Biochemist: The target is a putative pre-16S rRNA nuclease from Acholeplasmataceae.

Target sequence: MTYLGLDLGDKSLGVAISLSGVIANNHTTIRFGYQDFSYAIKELKKIADQNQIQVIVLGFPKHMNNDVGEKGALTIKFKELMEKELTQEIVLWDERLSTKTALRMLSDSNKKYDKQRQLKDEVAAQVILQNYLDSRRN

Starting binder: QPISKKGLKRLEKYGDNLIKRLQKKLKKGEVTEADLIRANRTFFRFFDAYVGSPDDEEVQDKAMKAMAKFKKLMKELEKALKQ

Here is the predicted structure of the unmutated complex.
Amino acid sequence: MTYLGLDLGDKSLGVAISLSGVIANNHTTIRFGYQDFSYAIKELKKIADQNQIQVIVLGFPKHMNNDVGEKGALTIKFKELMEKELTQEIVLWDERLSTKTALRMLSDSNKKYDKQRQLKDEVAAQVILQNYLDSRRN
Amino acid sequence: QPISKKGLKRLEKYGDNLIKRLQKKLKKGEVTEADLIRANRTFFRFFDAYVGSPDDEEVQDKAMKAMAKFKKLMKELEKALKQ
């Protein structure tokens, strides 16, 4: 079964891919104007069709008290827009797992080095997808 | 959790030996799914080292270099498993 993993931001969509269903690899980052989700989904559809993707895993940010904040609400809206354009199964995946949280904290604290932002862009979607895949194997 | 200097050296040695072993298996056509899973786990051990050391540029640089090597290796392993 083939998968995409997604990390939604205001101006970017991180895309990871798994053709094996065992490991996740980063694939690309779709960049767009502030919350221009229509463009992001158009580009995502090309990737999903080209790779015959069956399941799309979308990272779902919640506060630790289980509240859905502003970013969570935007993620739900993004999922609804995706469903209008895509036929693949779309799964919301809880991002409260420690590895993703640690990456976010690192990114917030190291303003002097663009390496943190680059790593976040390259790995965040990969982390989301890998955590989902690992949960399916057990 | 920051990795110690000794811990990073041990992880680097483990990673280098794993790369050598898996490259031999690639050339012989003997790659397995377990090899891919082990390479992927090692990639994330370096990622954890990177994330856990926010103020140590040496650890970050070494972890990123190792992650790049394993990313390339995992692509080759994955291709070999699909033939």
């Amino acid at each position: 079964m083939t998968y995409l993993g997604l990390d939604l931001g205001d101006k970017s969509l991180g895309v990871a891919i798994s053709l094996s269903g065992v490991i996740a690899n980063n694939h690309t980052t779709i960049r767009f104007g502030y919350q221009d989700f229509s463009y992001a989904i158009k580009e995502l559809k090309k990737i999903a069709d080209q790779n015959q993707i069956q399941v799309i895993v979308l990272g779902f940010p919640k506060h630790m008290n289980n509240d859905v904040g502003e970013k969570g609400a935007l993620t739900i809206k993004f999922k609804e827009l995706m469903e209008k354009e895509l036929t693949q199964e779309i799964v919301l995946w809880d991002e409260r797992l420690s590895t993703k949280t640690a990456l976010r904290m690192l990114s917030d604290s190291n303003k002097k080095y663009d390496k943190q932002r680059q790593l976040k862009d390259e790995v965040a979607a990969q982390v989301i997808l890998q955590n989902y895949l690992d949960s399916r194997r057990n | 959790q920051p990795i110690s200097k000794k811990g990073l050296k041990r992880l680097e040695k483990y990673g280098d030996n794993l790369i050598k072993r898996l490259q031999k298996k690639l050339k012989k056509g003997e790659v397995t799914e377990a090899d891919l899973i082990r390479a992927n786990r090692t990639f994330f051990r370096f990622f954890d080292a990177y994330v856990g050391s926010p103020d140590d540029e040496e650890v970050q640089d070494k972890a990123m270099k190792a992650m790049a090597k394993f990313k390339k290796l995992m692509k080759e392993l994955e291709k070999a498993l699909k033939q």

Structural biologist: Every structure and outcome here is predicted by a model, not measured in an experiment.

Biochemist: Is the L36I design worse at binding than the start, our baseline?

Structural biologist: No, it is predicted to be about equivalent. Either side chain rests against the target's I23, so the change in branching seems to matter little. The baseline stays.

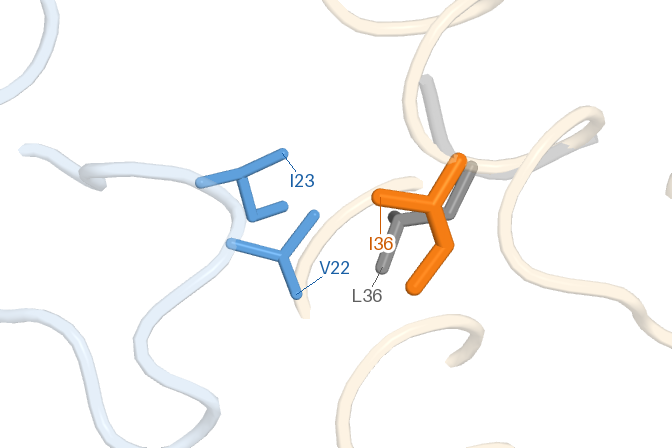
L36I beside target V22 and I23, with the old side chain gray, the new one orange and target residues blue. In every panel, a dashed line is a polar contact in that particular model; the description keeps to bonds found in a majority of the models.

Biochemist: Would one anticipate F44T binding less well than the baseline?

Structural biologist: Yes, far weaker binding is predicted. F44, on the binder's second helix, covers the target's Q126, V127 and Q130. Small, polar threonine probably cannot fill that space, and the design has no reliable placement on the target.

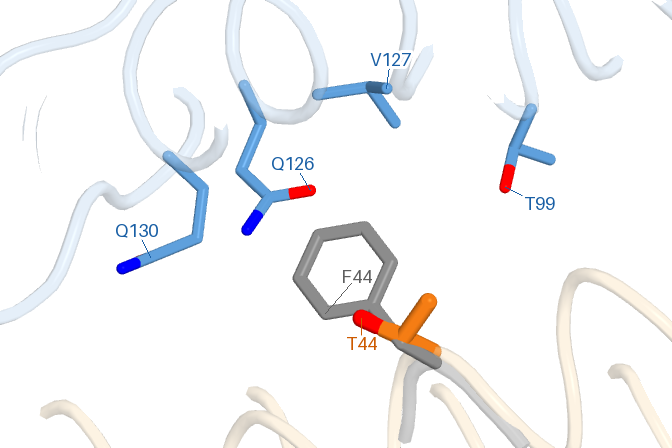
F44T with target Q126, V127 and Q130.

Biochemist: Does K71Q make the binder stick better?

Structural biologist: Yes, predicted binding improves greatly, and this becomes the baseline. On the third helix, lysine hydrogen-bonds to the target's N26. Glutamine lies against that residue and bonds to target Q126, plausibly bridging two parts of the site. The binder's K75 also gains a hydrogen bond to target N26, and its E78 one to the backbone of target L19.

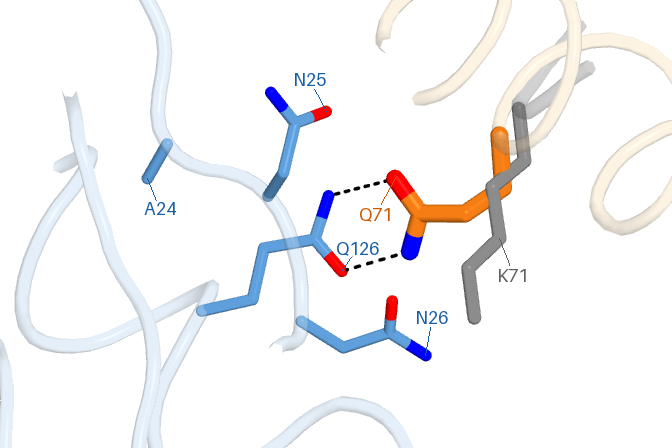
K71Q with target N26 and Q126.

Biochemist: Would the binder bind better or worse after F43S?

Structural biologist: Much worse, the prediction says. On the second helix, F43 leans on the target's Q126, whereas serine makes no lasting contact. Losing the broad aromatic surface is the likely cost.

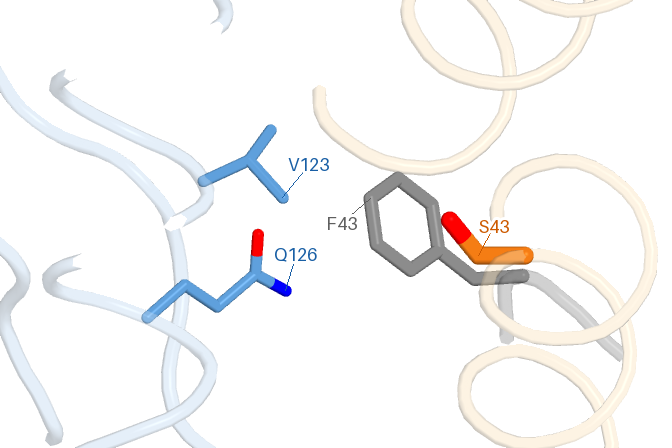
F43S with target V123 and Q126.

Biochemist: What would you expect from K82L?

Structural biologist: Stronger binding is expected. Near the end of the third helix, lysine touches the target's L19, while leucine meets both L19 and S20 in that loop. A nonpolar side chain probably suits the target's leucine better. The baseline is now K71Q/K82L.

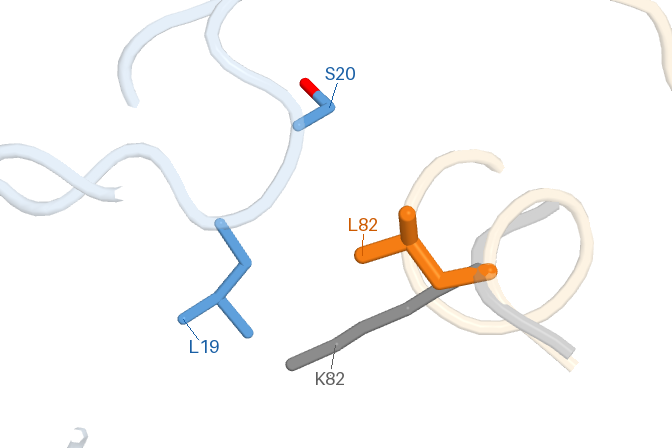
K82L with target L19 and S20.

Biochemist: Is the E78W design a worse binder than that baseline?

Structural biologist: Yes, it is predicted to be far worse. This third-helix glutamate hydrogen-bonds to the target's backbone at L19 and S20, and to its S20 and N25 side chains. Tryptophan loses those bonds and lies against target I17 and N25, and the binder shifts. That suggests the glutamate anchors it.

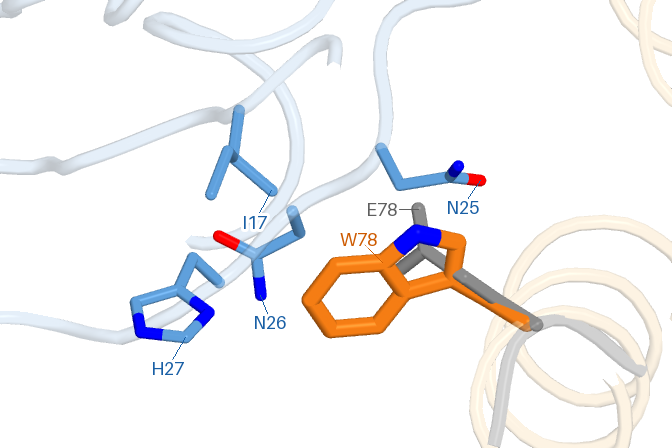
E78W with target I17 and N25, the old binder laid onto the new pose.

Biochemist: Is weaker binding predicted with D55R?

Structural biologist: No, comparable binding is expected. The aspartate, in a binder loop, only grazes the target's N110, and arginine finds no steady partner, so charge seems unimportant here. The baseline keeps aspartate.

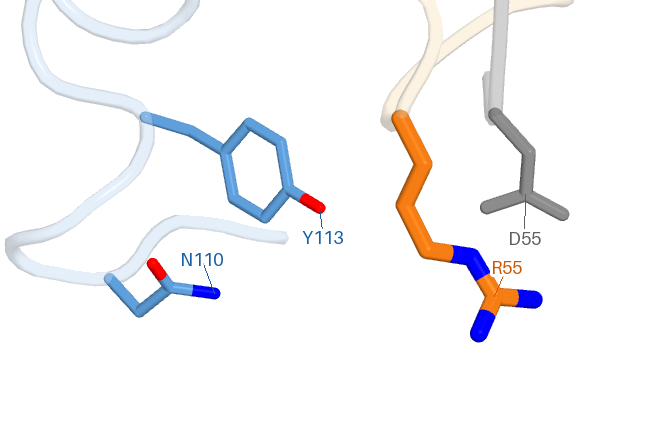
D55R with target N110 and Y113.

Biochemist: In your view, does L22M improve binding?

Structural biologist: No, predicted binding stays roughly where it is, as does the baseline. Neither side chain at this first-helix position holds a contact with the target.

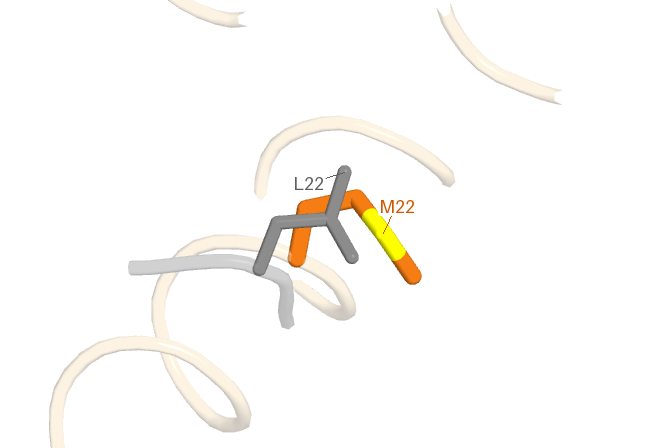
L22M, with no target residue near enough to draw.

Biochemist: Is binding better or worse after N40Y?

Structural biologist: Worse, as modelled. On the second helix, asparagine touches the target's I23 and hydrogen-bonds to its Q130. Tyrosine touches both but bonds to target D134 and R137 instead, while the binder's Q71 loses contact with target N26. Tyrosine reaches more of the target, so the contacts do not readily explain the decline.

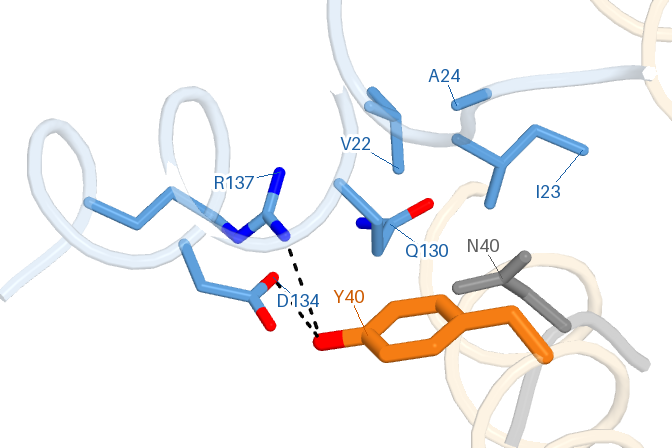
N40Y with target I23, Q130, D134 and R137.

Biochemist: What should I expect if E78M is applied?

Structural biologist: Expect a large drop in predicted binding. Methionine has similar reach to glutamate but no carboxylate. It merely touches the target's N25, and the binder shifts, losing contacts with target V22. The missing hydrogen bonds to the target's loop are the likely cause.

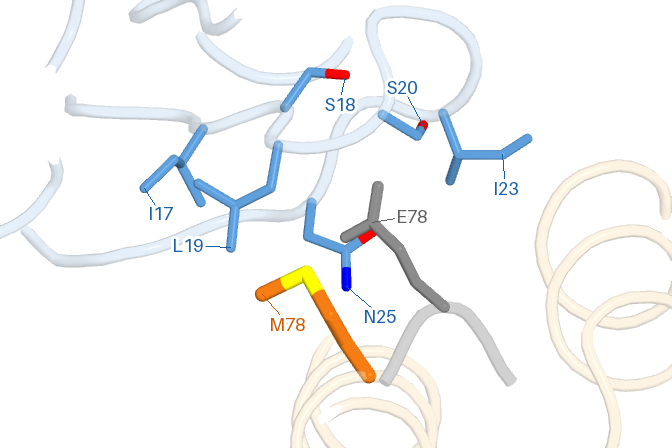
E78M with target L19, S20, I23 and N25.

Biochemist: Is E78K worse at binding than the baseline?

Structural biologist: Yes, far worse in the prediction, with no convincing bound arrangement. Lysine is polar, but its positive tip cannot accept hydrogen bonds, which is probably what the target's L19, S20 and N25 require here.

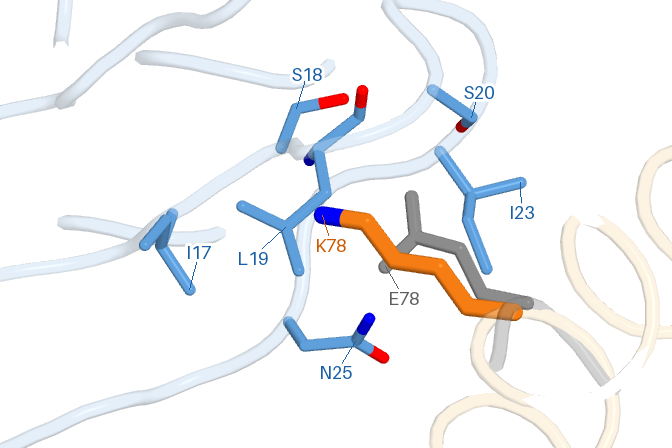
E78K laid onto the earlier design's pose, with target L19, S20 and N25.

Biochemist: Would one anticipate N40W binding less well?

Structural biologist: No, better binding is predicted. Like asparagine, tryptophan touches the target's I23 and hydrogen-bonds to its Q130. It also presses against target V127 and Q130 and bonds to the backbone of target A24. Its ring seems to add nonpolar coverage while preserving a bond that tyrosine gives up. The baseline becomes N40W/K71Q/K82L.

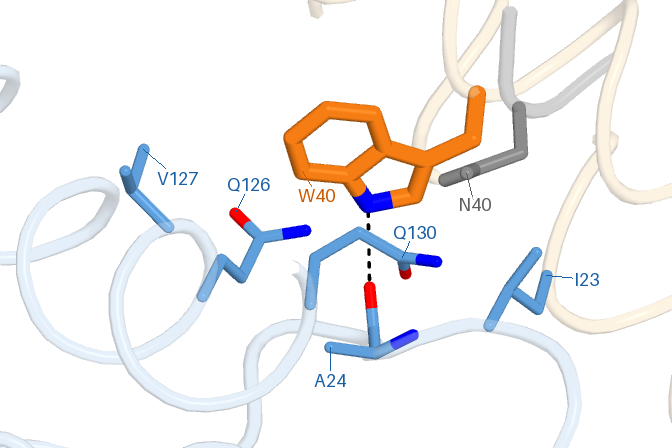
N40W with target I23, A24, V127 and Q130.

Biochemist: Does W40L help the binder stick?

Structural biologist: No, it makes predicted binding far worse. Leucine still touches the target's I23 and Q130, but loses the contact with its V127 and the hydrogen bonds to its A24 and Q130. Hydrophobicity alone is apparently not enough.

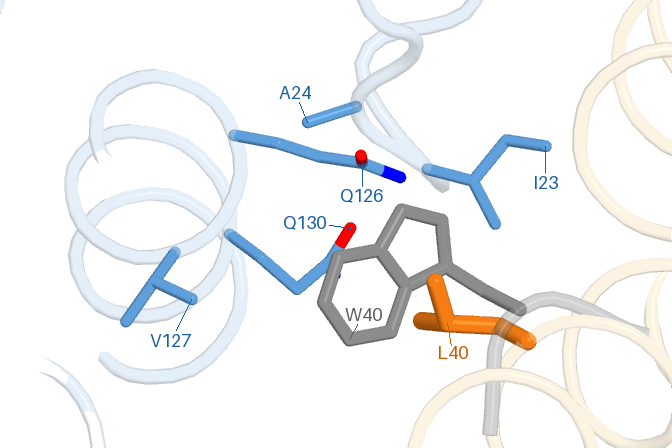
W40L with target I23, A24, V127 and Q130.

Biochemist: Would binding be better or worse with E78L?

Structural biologist: Far worse, by prediction, and the binder's position becomes uncertain. Leucine's side chain cannot hydrogen-bond, so it presumably leaves the polar groups of target L19, S20 and N25 without their partner.

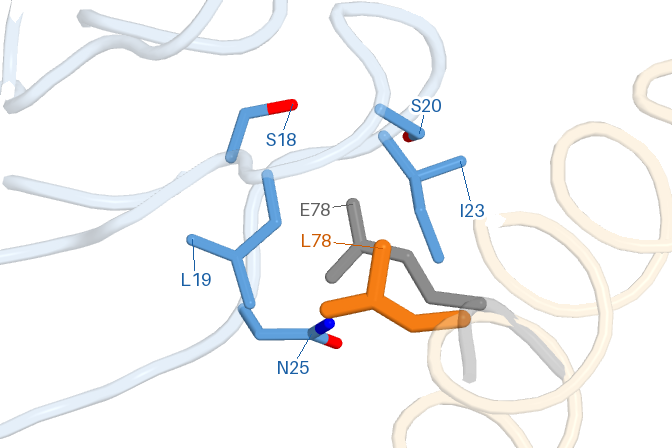
E78L laid onto the earlier design's pose, with target L19, S20 and N25.

Biochemist: What would you expect of F47L?

Structural biologist: Expect roughly unchanged binding. F47, on the second helix, sits against the target's L103 and V123, and leucine keeps only the latter. The binder's Y50 and V51 pick up target L106 and A102, respectively, which may compensate. The baseline retains phenylalanine.

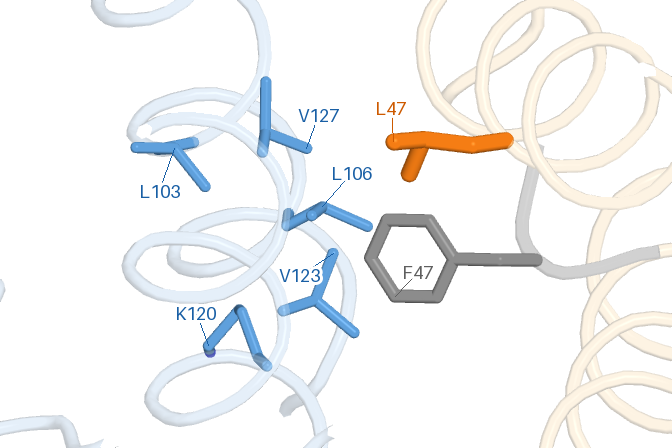
F47L with target L103, L106 and V123.

Biochemist: Is the E78Y design worse at binding the target?

Structural biologist: Yes, it is computed to be far worse, and no dependable complex emerges. Tyrosine's hydroxyl can hydrogen-bond, but on a bulky ring it probably cannot reproduce the carboxylate's bonds to target L19, S20 and N25.

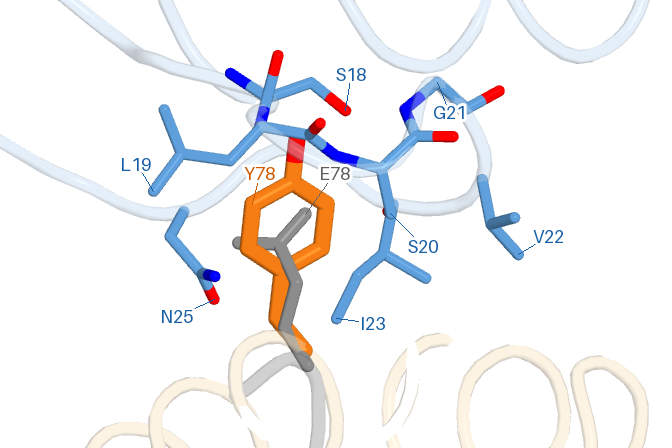
E78Y laid onto the earlier design's pose, with target L19, S20 and N25.

Biochemist: Is M74Y expected to bind less well than the baseline?

Structural biologist: Yes, much weaker binding is predicted. M74, on the third helix, nestles against the target's I23, while the tyrosine design cannot be placed with confidence. A rigid ring may not fit where flexible methionine does.

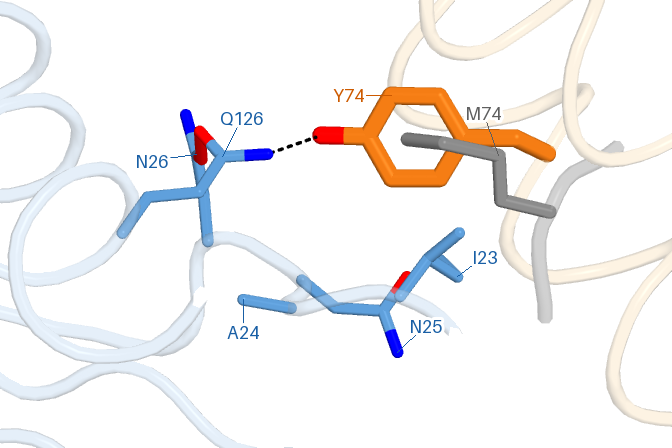
M74Y with target I23, A24 and N25.

Biochemist: Does F47V make the binder hold on better?

Structural biologist: No, modelled binding stays about level, and the baseline stands. Like leucine, valine keeps the target's V123 and loses its L103, while the binder again gains contacts with target L106 and A102. An aromatic ring seems dispensable here.

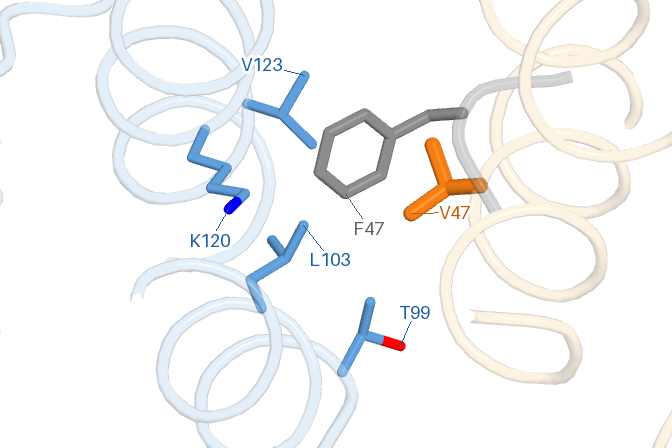
F47V with target L103 and V123.

Biochemist: Which design ranks best overall?

Structural biologist: The one carrying the substitutions N40W/K71Q/K82L. It is predicted to bind far better than the start, with a confidently modelled interface.

Its sequence: QPISKKGLKRLEKYGDNLIKRLQKKLKKGEVTEADLIRAWRTFFRFFDAYVGSPDDEEVQDKAMKAMAKFQKLMKELEKALLQ

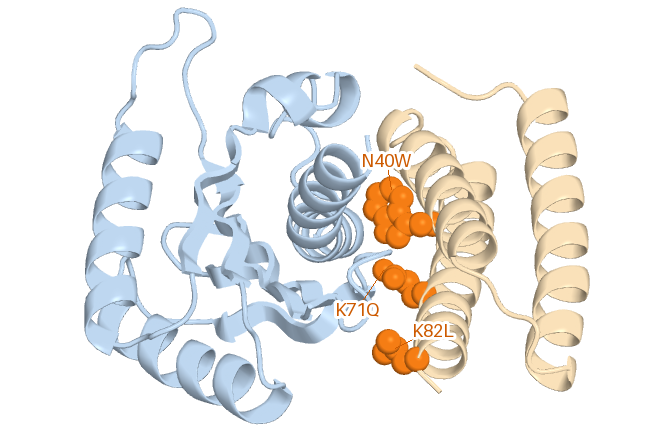
The whole final complex, with the target pale blue, the binder pale orange and the N40W/K71Q/K82L side chains as orange spheres.

Biochemist: What does this target want from a binder?

Structural biologist: The predictions favor an interface carried by the binder's second and third helices. On the second, they favor phenylalanines at 43 and 44 against the target helix bearing V123, Q126 and V127, and tryptophan at 40, which combines packing with hydrogen bonds to target A24 and Q130.

On the third, they favor glutamine at 71 between target N26 and Q126, methionine at 74 against target I23, and leucine at 82 beside target L19. Glutamate at 78 has the most consistent support: it bonds to target L19, S20 and N25, and every replacement tried, whether aromatic, aliphatic or positive, sharply weakens predicted binding.

Binder position 47 tolerates smaller nonpolar side chains, and the substitutions at 22, 36 and 55 matter little. The predictions argue against small polar residues at 43 or 44, tyrosine or leucine at 40, tyrosine at 74, and giving up the carboxylate at 78.